A minibinder for beta-carotene hydroxylase

How can one small protein grip both a greasy helical surface and the polar loops beside it? This site on beta-carotene hydroxylase from Paracoccus sp. poses that problem. Its helices present mostly small, aliphatic and aromatic side chains, while its loops mix hydrophobic groups with charges and exposed backbone.

The target sequence is: MTNFLIVVATVLVMELTAYSVHRWIMHGPLGWGWHKSHHEEHDHALEKNDLYGLVFAVIATVLFTVGWIWAPVLWWIALGMTVYGLIYFVLHDGLVHQRWPFRYIPRKGYARRLYQAHRLHHAVEGRDHCVSFGFIYAPPVDKLKQDLKMSGVLRAEAQERT

The starting binder, 67 residues long, is: QRLRRIREAITTTFRHIIETRRAARRRDPDPYFRAFRAQLDLMAYYFYEGGDRGLFLLSLNLFVFLQ

Every structure here is a computed model, and every outcome is a prediction rather than a measurement. Each trial makes substitutions in the parent sequence, meaning the best binder so far.

What happens when the binder's third helix takes Arg53 to Glu and Asn61 to Pro? Predicted affinity is higher, and both substitutions enter the parent sequence. Position 53 rests against target Trp68 with either charge. Asn61 touches target Ala57 and hydrogen bonds to Thr82, whereas proline lies against target Ala60 and Phe64. Binder Val64 also gains contact with target Thr82. The new nonpolar packing may help, though neither substitution is tested alone.

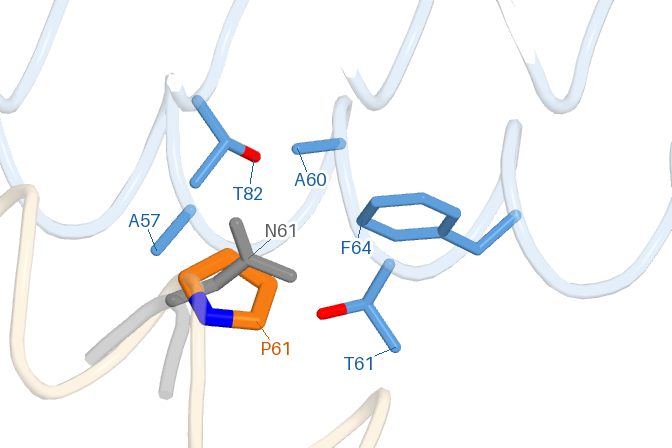
Asn61 to Pro near target Ala57, Ala60, Phe64 and Thr82, with the old side chain gray, the new one orange and target residues blue. Throughout, dashed lines are the polar contacts of just the one model drawn; only those that persist from model to model count as bonds in the text.

How does the binder respond to Ala24 to Asp with Leu60 to His? It ranks far worse, and the parent sequence stays. In the parent, Ala24 fits against target Arg99 and Trp100, and Leu60 against target Thr82. The variant cannot be placed reliably, so its contacts are unknown. Putting polar groups at two nonpolar contact points is a plausible cause.

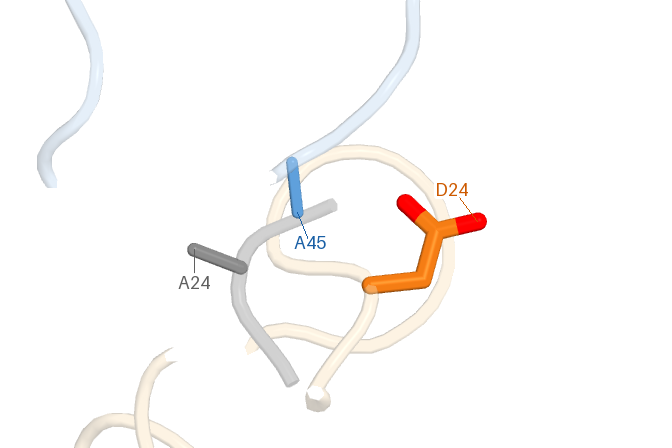
Ala24 to Asp near target Ala45, with the old binder laid onto the new pose.

What about Arg22 to Ile and Pro61 to Gln? The pair is predicted to be neutral and is not kept. Position 22 only grazes target Ala45 either way. Gln61 retains proline's contacts with target Ala60 and Phe64, adds Ala57 and Thr61, and hydrogen bonds to Thr82. Perhaps the cost of stripping water from the amide cancels the value of those additions.

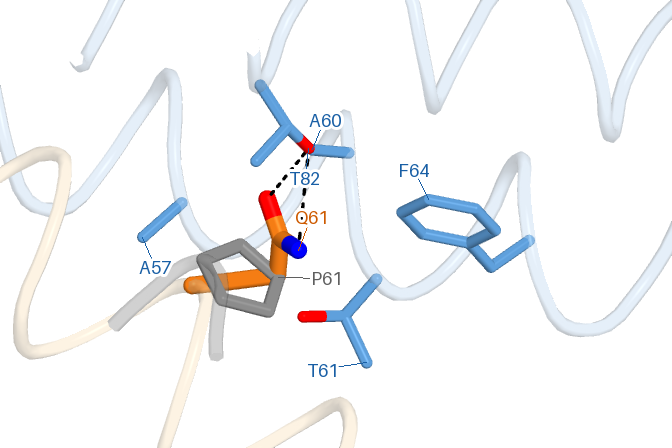
Pro61 to Gln among target Ala57, Ala60, Thr61, Phe64 and Thr82.

Where do Pro29 to Leu, Pro31 to Ala and Gln67 to Leu take the design? It is expected to be a stronger binder, and all three are carried forward. In the second helix, Leu29 reaches target Phe102 as well as Pro101, and binder Phe33 shifts from Pro101 to Phe102. Position 31 has no lasting target contact. At the binder's tip, leucine replaces glutamine against target Phe89, probably a better match for an aromatic ring. The credit belongs to the group.

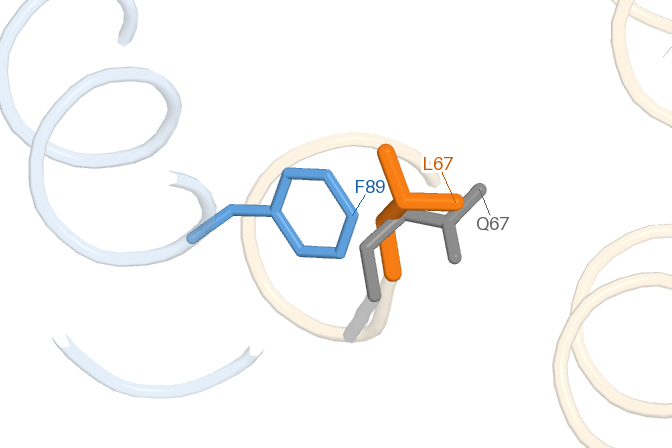
Gln67 to Leu beside target Phe89.

What if the first helix takes Arg21 to Asp and Ala24 to Val? Predicted affinity is far lower, so both are discarded. Arg21 in the parent forms a salt bridge with target Asp50 and a hydrogen bond to the backbone of Ala45, despite lying near the target's positive Arg99. No dependable pose emerges for the variant. Aspartate might repel Asp50, and valine might crowd target Arg99 and Trp100 where alanine fits.

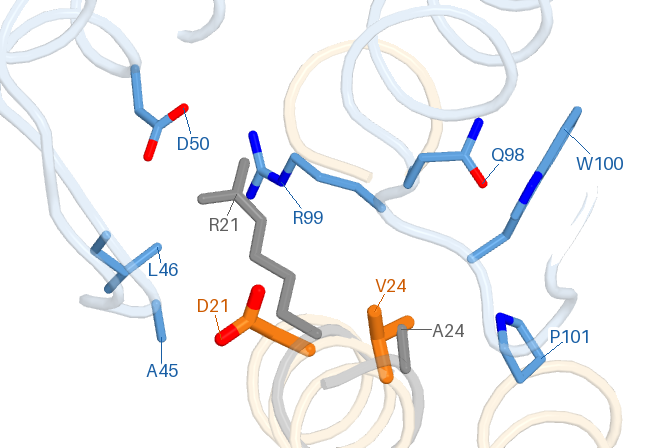
Arg21 to Asp and Ala24 to Val near target Ala45, Asp50, Arg99 and Trp100.

Does it matter if Glu53 to Arg is paired with Pro61 to Gln? The ranking is about the same, and the parent sequence stands. Arg53 still meets target Trp68, and Gln61 again hydrogen bonds to target Thr82, while binder Leu60 and Phe65 lose touch with that threonine. Since Gln61 has already appeared in a neutral pair, the charge at position 53 seems unimportant.

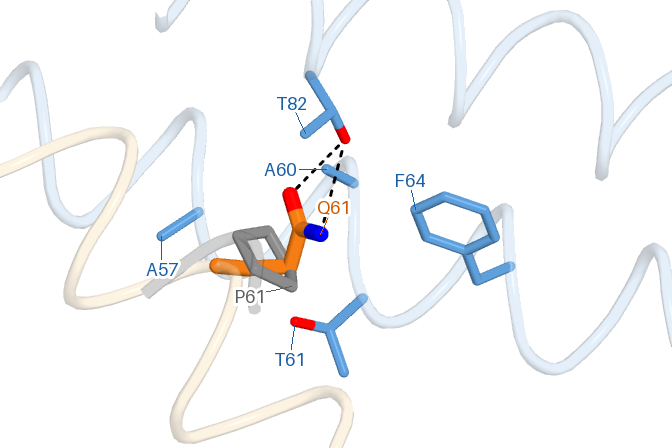
Pro61 to Gln with target Ala57, Ala60, Thr61, Phe64 and Thr82.

How do Ala44 to Glu and Glu53 to Leu fare? Predicted affinity is essentially unchanged, and neither is adopted. Position 44 makes no steady contact with the target, and Leu53 leans on target Trp68 as glutamate does. Arginine, glutamate and leucine all offer a stretch of hydrocarbon, which may be all that this ring needs.

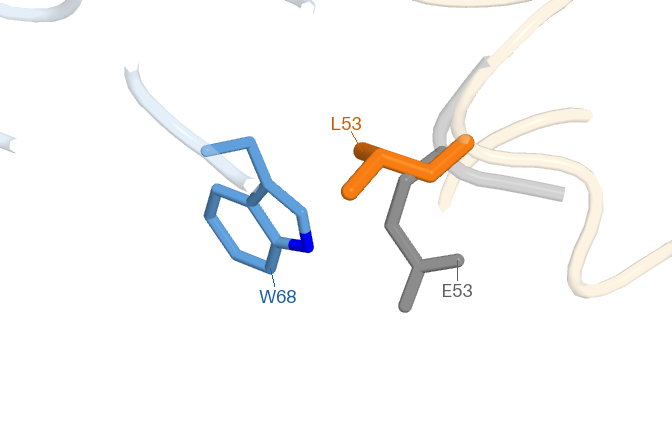
Glu53 to Leu beside target Trp68.

What follows from Leu57 to Val, Pro61 to Phe and Phe65 to Tyr, all in the third helix? The set is predicted to be deleterious and is dropped. Val57 keeps target Phe64 and adds Thr61, while Phe61 extends to target Thr82. Tyr65 hydrogen bonds to the backbone of target Met81 and Thr82 but gives up phenylalanine's contacts with Gly53 and Gly85. Binder Leu60 and Val64 also leave Thr82, suggesting that added bulk disturbs a close fit.

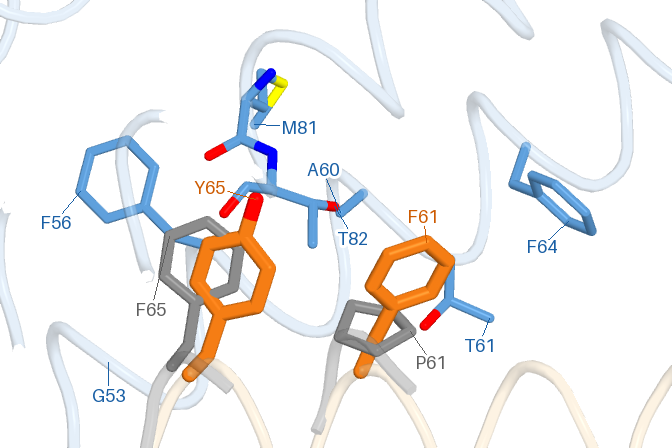
Phe65 to Tyr and Pro61 to Phe among target Gly53, Phe56, Phe64, Met81 and Thr82.

And Asp30 to Arg together with Leu67 to Gln? This variant ranks worse and is set aside. Neither residue at position 30 holds a target contact. Gln67 still touches target Phe89, and binder Arg27 stops packing against target Arg103. A polar tip may suit Phe89 less well, although the charge reversal could also matter near the target's arginine-bearing loop.

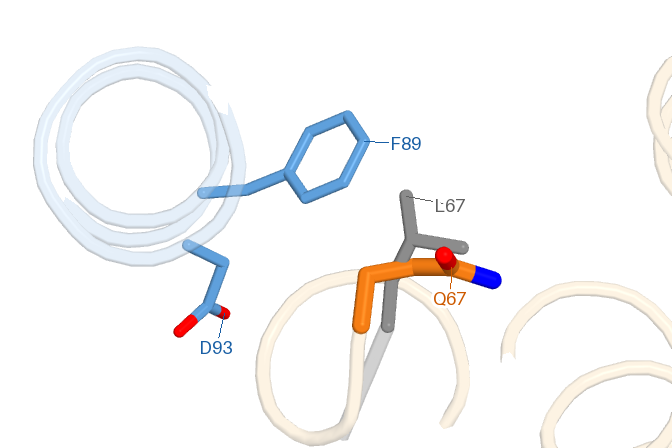
Leu67 to Gln near target Phe89 and Asp93.

What do Leu29 to Pro, Phe47 to Glu and Leu67 to Gln do together? They give what is expected to be a weaker binder, leaving the parent sequence in place. Pro29 keeps target Pro101 but loses Phe102, and binder Phe33 slips back from Phe102 to Pro101. Gln67 remains on target Phe89, and position 47 has no steady partner. Poorer hydrophobic cover of the two target phenylalanines is a reasonable explanation.

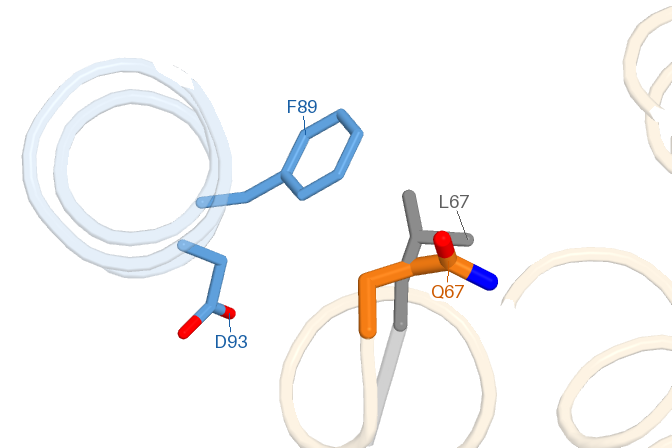
Leu67 to Gln alongside target Phe89 and Asp93.

How does the site receive Tyr32 to Phe and Val64 to Met? Predicted affinity is lower, and neither is retained. Phe32 keeps target Pro101 and adds Phe89. Met64 holds target Thr82 and Leu86 but loses valine's contact with Gly85. A compact side chain may sit better over that glycine, though the missing tyrosine hydroxyl could contribute too.

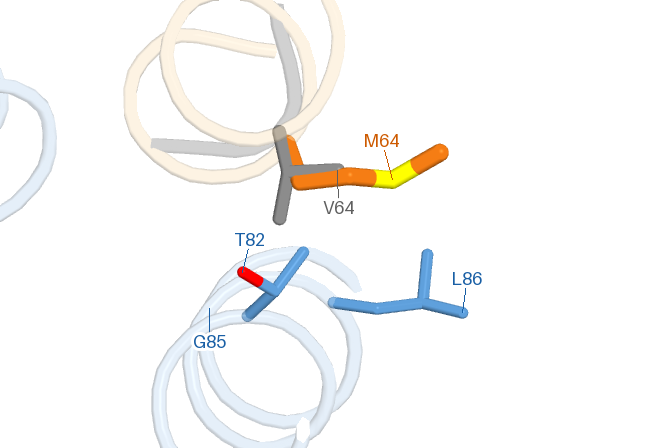
Val64 to Met against target Thr82, Gly85 and Leu86.

What comes of Arg21 to Leu, Phe33 to Val and Leu60 to Phe? The combination ranks worse and is left behind. Leu21 nestles against target Ala45, Leu46 and Arg99, but cannot make arginine's salt bridge or hydrogen bond. Val33 no longer reaches target Phe102, while Phe60 stays on target Thr82. The losses at either position 21 or position 33 could account for the decline.

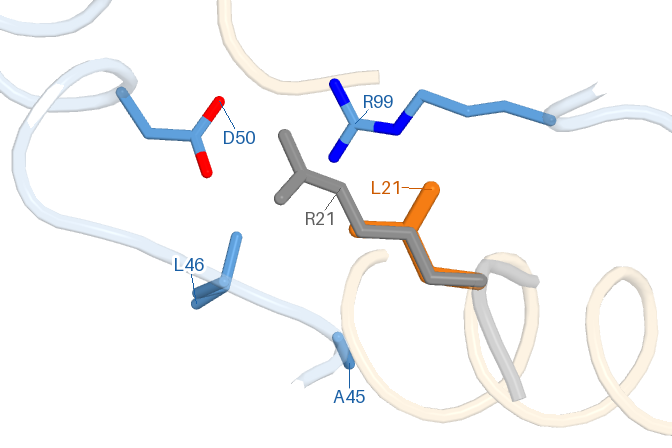
Arg21 to Leu among target Ala45, Leu46, Asp50 and Arg99.

What should we expect from Arg22 to Trp, Phe65 to Met and Leu67 to Tyr? They are predicted to be strongly deleterious, and the parent sequence is kept. In the parent, Arg22 merely brushes target Ala45 and Leu67 meets target Phe89, while Phe65 sits among target Gly53, Phe56, Ala57, Met81, Thr82 and Gly85. Removing that well-surrounded ring is a likely cause, but the variant's placement is too uncertain to tell.

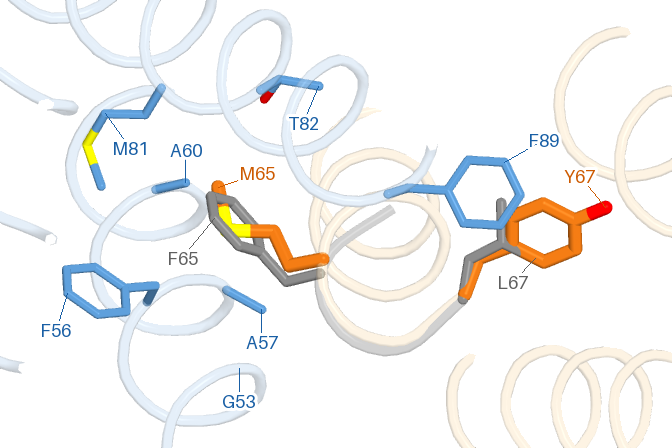
Phe65 to Met and Leu67 to Tyr near target Gly53, Phe56, Met81, Thr82 and Phe89.

How do Leu29 to Pro, Pro61 to Gln and Leu67 to Gln compare with the parent sequence? Predicted affinity is lower, so none is taken up. Gln61 makes its hydrogen bond to target Thr82 and Gln67 stays on target Phe89, but binder positions 29 and 33 both lose target Phe102. Because Gln61 appears in two neutral trials, suspicion falls on the loss of one or both leucines.

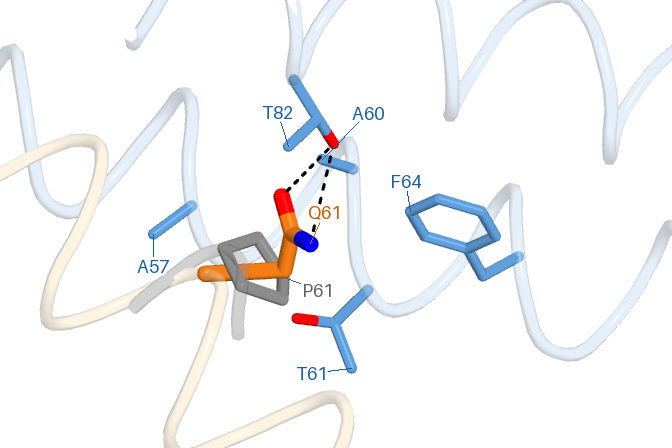
Pro61 to Gln beside target Ala57, Ala60, Thr61, Phe64 and Thr82.

What is the effect of Phe47 to Arg in the second helix and Ser59 to Thr in the third? The pair is predicted to be beneficial and joins the parent sequence. Neither position touches the target steadily, before or after. Binder Arg25 gains a hydrogen bond to the backbone of target Asp43, but that bond also appears in variants that rank worse. The contacts do not explain this gain.

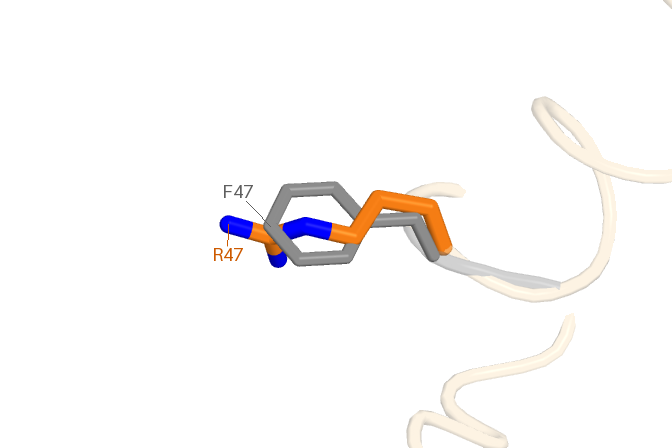
Phe47 to Arg, with no target residue close enough to be drawn.

That design is the best overall. It ranks far better than the start, and its interface is predicted with moderate confidence. It carries Pro29 to Leu, Pro31 to Ala, Phe47 to Arg, Arg53 to Glu, Ser59 to Thr, Asn61 to Pro and Gln67 to Leu.

Its sequence is: QRLRRIREAITTTFRHIIETRRAARRRDLDAYFRAFRAQLDLMAYYRYEGGDEGLFLLTLPLFVFLL

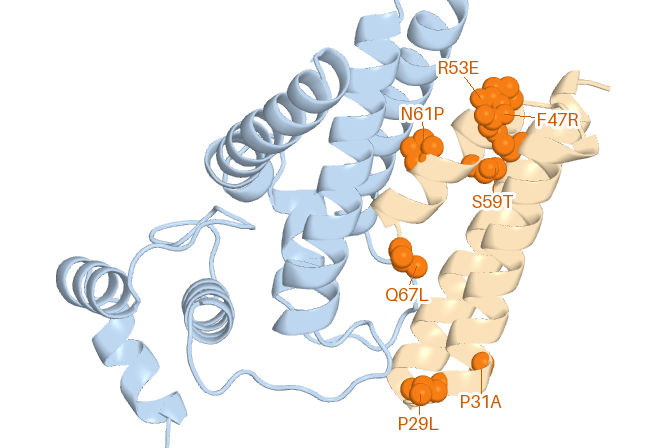
The whole final complex, with the target pale blue, the binder pale orange and side chains that differ from the start as orange spheres.

So what does this target want from a binder? Against its helices, the predictions favor closely fitting nonpolar side chains: Phe65 between target Gly53 and Gly85, compact Val64 over target Gly85, Leu57 and Leu60 alongside, and Leu67 on target Phe89. Binder position 61 accepts proline or glutamine, both reaching target Ala60 and Phe64, and position 53 tolerates either charge or none against target Trp68.

At the loops, the predictions favor Arg21 paired with target Asp50, a small Ala24 against target Arg99 and Trp100, and hydrophobic Leu29 and Phe33 by target Pro101 and Phe102. Binder Arg25 and Arg27 supply hydrogen bonds to the target backbone, though neither is varied.

The predictions disfavor combinations that put aspartate at binder position 21 or 24, replace Phe65, lengthen Val64 or return glutamine to the tip, and extra hydrogen bonds do not reliably improve the ranking. Since every trial combines substitutions, each preference at a single position remains an inference.